# Designing a minibinder for a DUF3892 domain

A tryptophan on a β-strand offers its broad indole ring to any binder at this site, with a helix nearby and charged side chains around the edges. It belongs to our target, a DUF3892 domain-containing protein from an Opitutae bacterium. All structures here are models, and every effect on binding is a prediction drawn from them.

Target sequence: MVRKINNEYYLNRAEAVSYILQAYHAKWCFARWSRDEVAFSYEDKGGERKRFLVPAYKTKSSKNVRVRKFDLDHFFSNED

Starting minibinder, 94 residues: HLFVRRIRLRIRAFKRLVKRQRKSLERLSSEARRRRRERFNERADDSVDQLEDIADDAEDERNDGNRDAYRNYLYILAYFMAYFRSEYREIRSQ

The binder's helices 2 and 3 surround that tryptophan, the target's W28. Helix 2 also runs past the target's F30 and R13, while helix 3 lies against the target helix from A14 to Q22. Each variant is built on and compared with the template, the best design so far, initially the starting sequence. Substitutions always refer to the binder.

## Q50->K/D60->Q

Q50->K/D60->Q is a far poorer predicted binder, with no reliable bound structure. In the template, Q50 on helix 2 hydrogen-bonds to the backbone of the target's C29 and A31 and rests against F30, whereas D60 has no lasting contact. Lysine may fit badly because it brings a long, positive side chain to a strand near target arginines, though the pair does not isolate it.

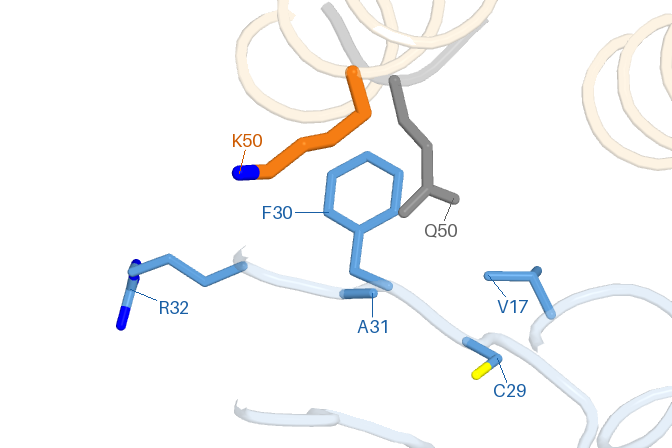
Q50->K near the target's C29, F30 and A31, with the old side chain gray, the new one orange and target residues blue. The close-ups each come from a single predicted structure, whose polar contacts are dashed; the text goes by what most predictions agree on, which may be fewer bonds.

## R43->I/E87->M

With R43->I/E87->M, the modelled interaction gets weaker. R43 on helix 2 lies against the target's W28 and R49 and forms a salt bridge with the target's E43. Isoleucine keeps only the W28 contact. On helix 3, M87 removes an acid near that same glutamate but makes no contact itself. The lost salt bridge plausibly outweighs any relief from like charges.

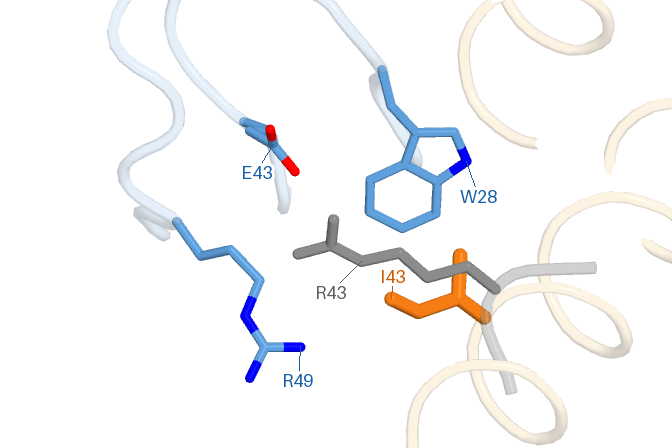
R43->I beside the target's W28, E43 and R49.

## N41->T/F80->D

N41->T/F80->D greatly reduces predicted binding and leaves the binder's placement uncertain. N41 on helix 2 has no stable target partner, but F80 on helix 3 sits against the target's W28. Aspartate is the likelier cause, since it replaces a hydrophobic ring with a small charged group that is costly to shield from water.

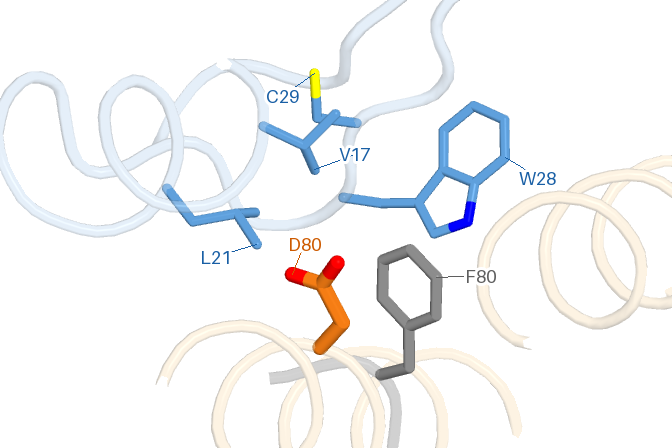
F80->D overlaid on the template's pose, near the target's V17, L21, W28 and C29.

## D46->L/D49->E

D46->L/D49->E is a better predicted binder. On helix 2, D46 touches only the target's F30, whereas leucine meets both F30 and W28, a natural setting for a hydrophobic side chain. D49 has no regular partner, but the longer glutamate reaches the target's R32 to form a salt bridge. Either change could supply the gain.

Among other shifts, the binder's Y79 leaves the target's Q22 for K27 and a hydrogen bond to the A26 backbone. This variant becomes the template.

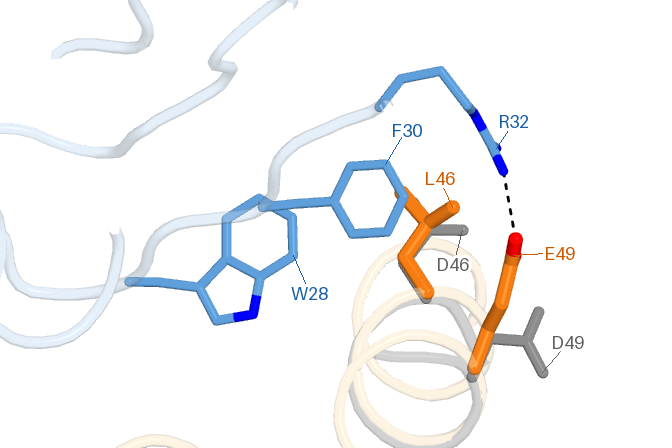
D46->L/D49->E with the target's W28, F30 and R32.

## E61->A/Y83->F

Predicted binding is reduced by E61->A/Y83->F. Alanine on helix 2 gives up the hydrogen bonds from E61 to the target's N12 and M1 backbone. On helix 3, phenylalanine still covers the target's K27 and W28, but lacks the hydroxyl through which Y83 bonds to the target's E43. Both substitutions remove polar interactions, so their costs cannot be separated here.

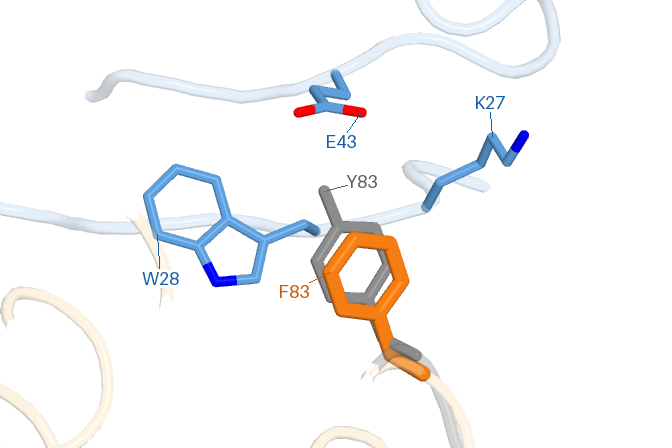
Y83->F next to the target's K27, W28 and E43.

## E49->F/D57->T

E49->F/D57->T leaves predicted binding essentially unchanged. Helix 2 loses the salt bridges from E49 to the target's R32 and from D57 to the target's R13. F49 leans on the target's F30 instead, while T57 finds no partner. The new aromatic contact may compensate, or these bridges may be worth little, as is common for ion pairs exposed to water.

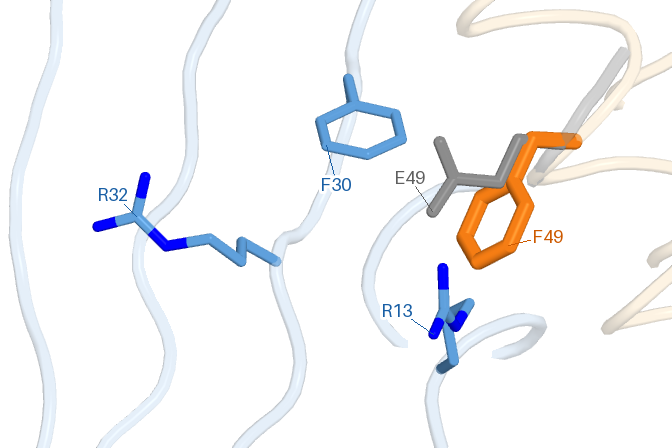
E49->F among the target's R13, F30 and R32.

## A55->L/Y73->M

The modelled interaction holds about steady with A55->L/Y73->M. Neither position 55 on helix 2 nor position 73 on helix 3 engages the target, before or after. Elsewhere, the binder's E61 and Y79 lose their hydrogen bonds and helix 3 gains some packing, a reminder that contacts can shift without changing the outcome.

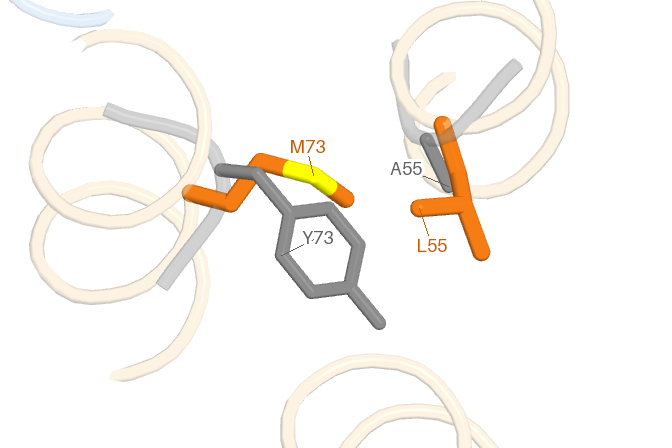
A55->L/Y73->M, with no target residue near enough to draw.

## F80->V/Y83->M

With F80->V/Y83->M, the modelled interaction gets much weaker. Helix 3 gives up both aromatic rings at the target's W28. V80 no longer reaches it, and M83 touches it but loses the target's K27 and the hydrogen bond to E43. A new salt bridge from the binder's R39 to that glutamate does not rescue the design. Hydrophobicity alone seems insufficient here, and size and shape probably matter too.

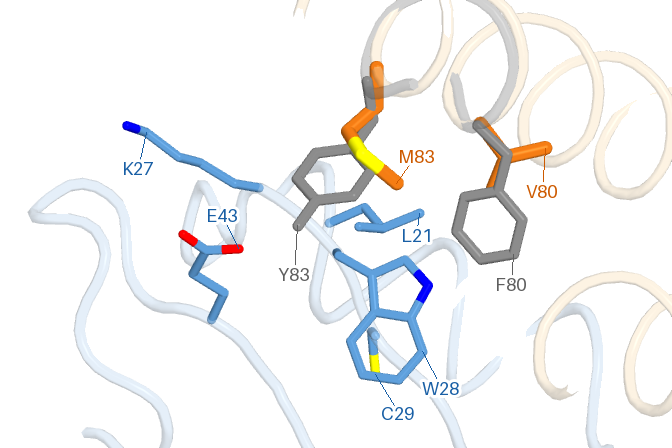
F80->V/Y83->M near the target's L21, K27, W28, C29 and E43.

## Q50->S/Y79->V

Q50->S/Y79->V makes little difference to predicted binding. Serine stays against the target's F30 without glutamine's backbone hydrogen bonds. Valine on helix 3 keeps the target's L21 but loses K27 and the bond to A26. Added packing by the binder's R39, E49 and I76 may offset this. Because the Q50 bonds can be spared here, the earlier Q50->K result more likely reflects lysine's charge or bulk, if position 50 is responsible.

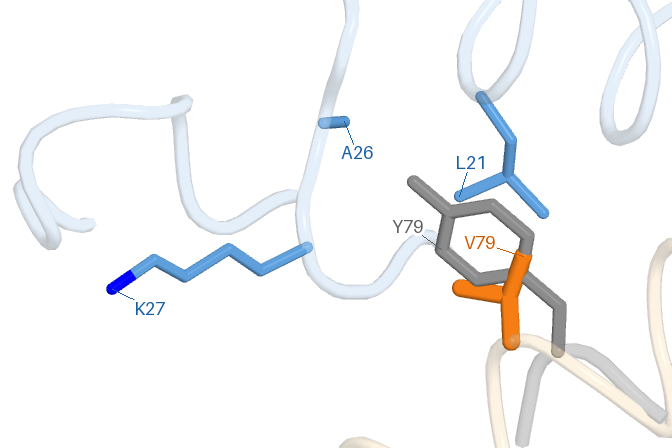
Y79->V beside the target's L21, A26 and K27.

## L46->S/I76->V

L46->S/I76->V is a poorer predicted binder. Serine still touches the target's W28 and F30, but offers them much less nonpolar surface. On helix 3, valine retains the target's V17 and S18 and no longer reaches A14. The binder's N72 and Y79 also lose hydrogen bonds. Smaller side chains probably loosen the fit, although neither substitution can be singled out.

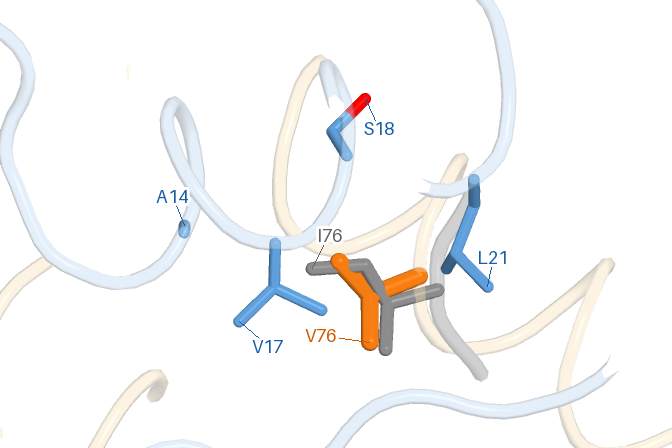
I76->V facing the target's A14, V17, S18 and L21.

## L46->F/E61->V

Predicted binding falls sharply with L46->F/E61->V. Phenylalanine contacts the target's W28 and F30, just as leucine does. Valine loses the hydrogen bonds to the target's M1 and N12 and only grazes N64. These contacts do not explain so large a drop. A rigid ring may fit poorly at position 46, or β-branched valine may unsettle helix 2.

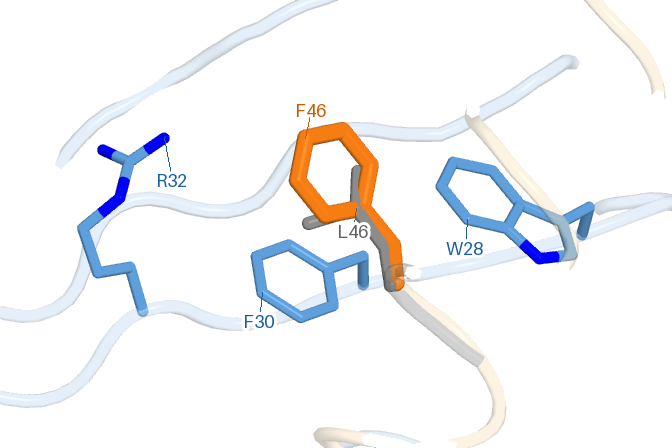
L46->F with the target's W28, F30 and R32.

## E61->L/Y75->L

E61->L/Y75->L is about as good a predicted binder as the template. L61 makes no lasting contact, so the bonds to the target's M1 and N12 disappear again. On helix 3, L75 keeps tyrosine's contact with the target's Q22 and adds S18. Unless that gain masks a loss, the E61 bonds are dispensable, which shifts suspicion toward Y83->F and L46->F in the earlier pairs.

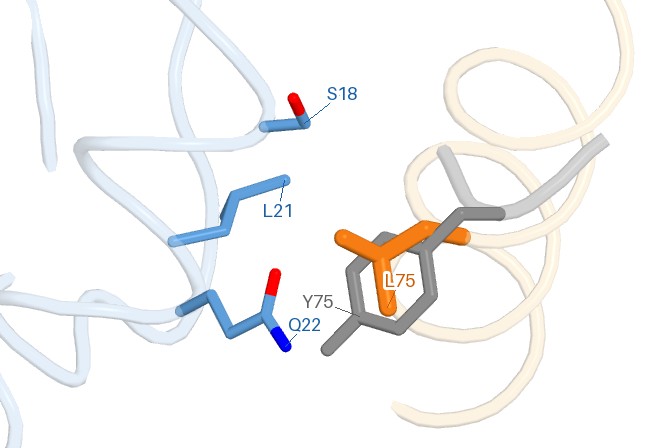
Y75->L against the target's S18, L21 and Q22.

## E49->R/Y83->V

E49->R/Y83->V weakens the modelled interaction. Arginine turns the salt bridge with the target's R32 into a meeting of positive charges. V83 merely brushes the target's K27, losing both W28 and the hydrogen bond to E43. Either could hurt, but every variant that replaces Y83 has fared worse, suggesting that its combination of ring and hydroxyl suits this spot.

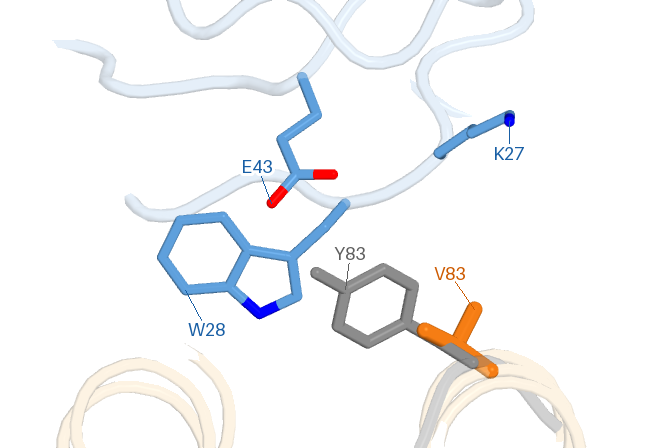
Y83->V near the target's K27, W28 and E43.

## D57->Q/Y75->H

Predicted binding stays roughly level with D57->Q/Y75->H. Neutral glutamine gives up the salt bridge with the target's R13, and only skims that residue and N64. Histidine exchanges tyrosine's packing against the target's Q22 for a hydrogen bond to it. Both positions appear permissive, and this is the second variant to tolerate losing the D57 charge.

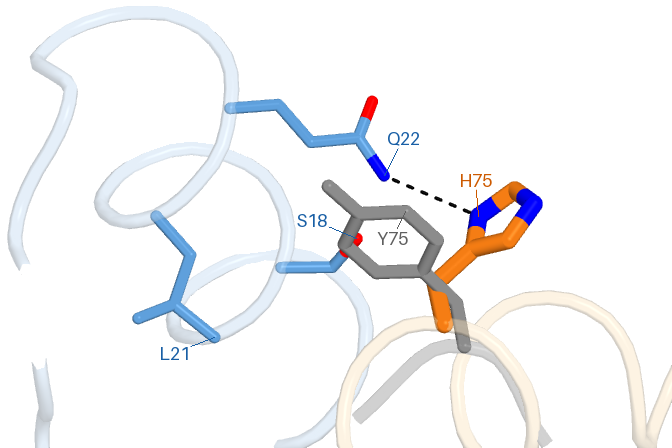
Y75->H alongside the target's S18, L21 and Q22.

## R43->Y/Y79->V

R43->Y/Y79->V is a much poorer predicted binder, and the model finds no convincing bound arrangement. Y79->V is tolerated alongside Q50->S, so tyrosine at position 43 is the stronger suspect. Like isoleucine, it cannot form a salt bridge with the target's E43, and its ring may also crowd the target's W28.

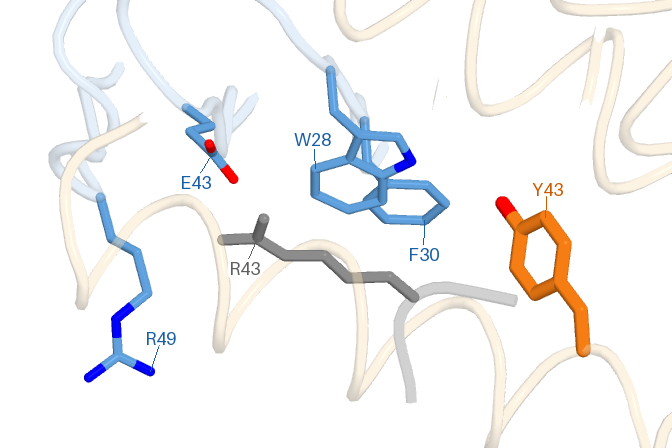
R43->Y overlaid on the template's pose, near the target's W28, F30, E43 and R49.

## Y75->F/Y79->H

With Y75->F/Y79->H, predicted binding is about the same. F75 keeps the target's Q22 and adds the hydrophobic L21. H79 retains L21 and the bond to the target's A26 backbone, and trades packing on K27 for a hydrogen bond to its backbone. Meanwhile, the binder's E61 loses its hydrogen bonds and N72 leaves the target's A14, so gains and losses may cancel.

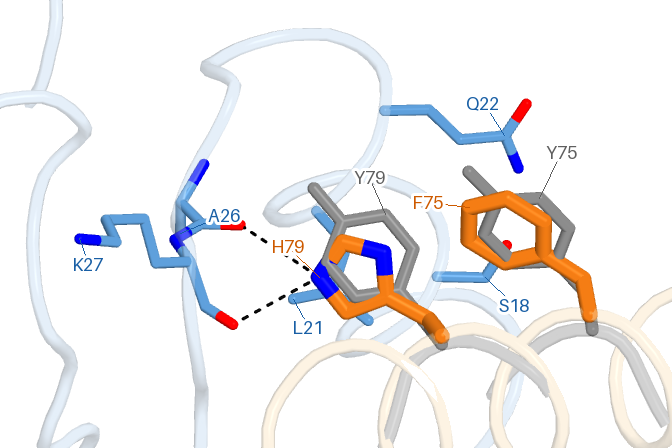
Y75->F/Y79->H with the target's S18, L21, Q22, A26 and K27.

## R43->K/Y75->F

Predicted binding is improved by R43->K/Y75->F. Lysine preserves arginine's contact with the target's W28 and its salt bridge to E43, but is no longer close to the target's positive R49. F75 again adds the target's L21, and the binder's Y83 gains packing against the target's E43.

Keeping the attraction while shedding a repulsion is a plausible explanation. F75 brings no clear gain when paired with H79, which hints at a role for lysine without isolating it. This variant becomes the template.

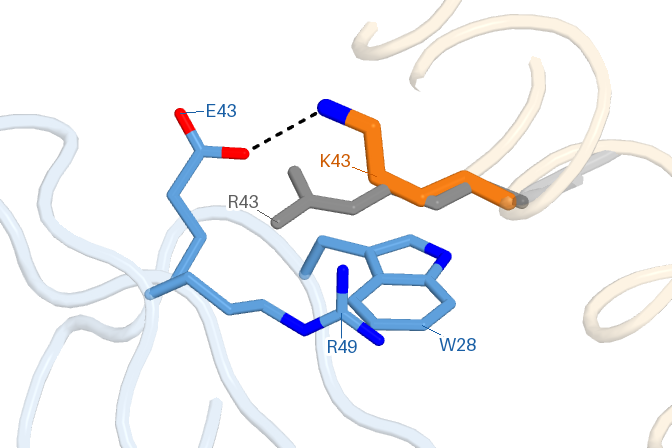
R43->K beside the target's W28, E43 and R49.

## I54->L/N63->D

I54->L/N63->D has no clear effect on the modelled interaction. Leucine on helix 2 lies against the target's R13 and A14, as isoleucine does, and position 63 has no target partner in either form. Swapping one hydrophobic isomer for another evidently preserves the fit.

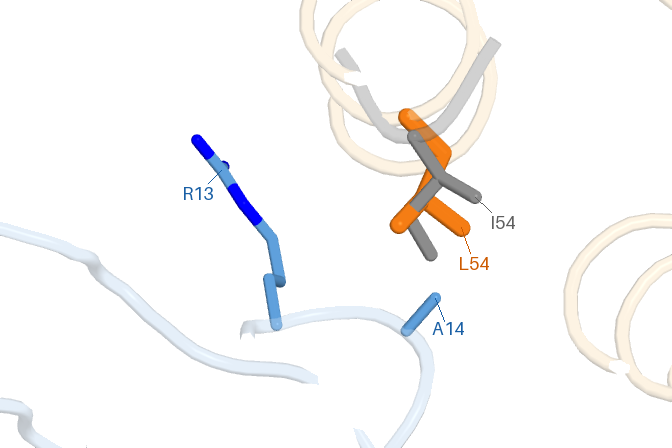
I54->L against the target's R13 and A14.

## The resulting design

The best design overall carries R43->K/D46->L/D49->E/Y75->F. It is a better predicted binder than the starting sequence, and its interface is modelled with confidence.

Final sequence: HLFVRRIRLRIRAFKRLVKRQRKSLERLSSEARRRRRERFNEKADLSVEQLEDIADDAEDERNDGNRDAYRNYLFILAYFMAYFRSEYREIRSQ

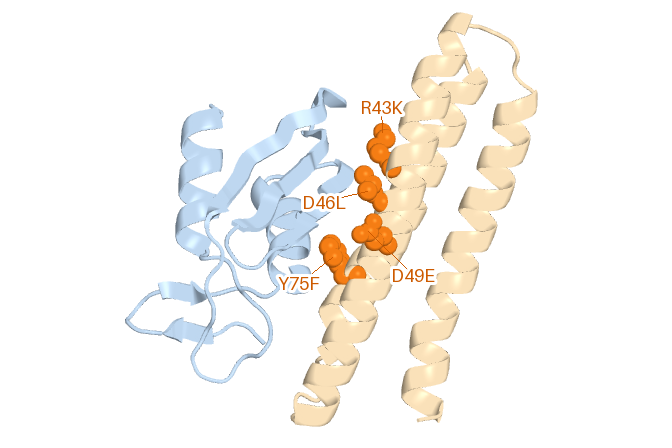
The whole final complex, with the target pale blue, the binder pale orange and side chains that differ from the start as orange spheres.

## What this target asks of a binder

The predictions favor a close hydrophobic fit around the target's W28, supplied by the binder's L46, F80 and Y83 and the carbon chain of K43. Position 43 does best with a flexible positive side chain, and position 83 with tyrosine, both engaging the target's E43. Leucine appears the right size at 46, where it also covers the target's F30. Along the target helix, the favored design keeps I76 for reach and an aliphatic residue at 54.

The surrounding positions allow more freedom. Glutamate at 49 complements the target's R32, though phenylalanine is tolerated, and position 50 accepts glutamine or serine. Phenylalanine at 75 reaches the target's L21, while positions 57, 61 and 79 can each lose polar contacts with little predicted cost.

Since substitutions come in pairs, the cautions are inferences. The models argue against small or charged residues at 80, replacing Y83, an uncharged residue at 43, serine or phenylalanine at 46, and positive charge at 49 or 50.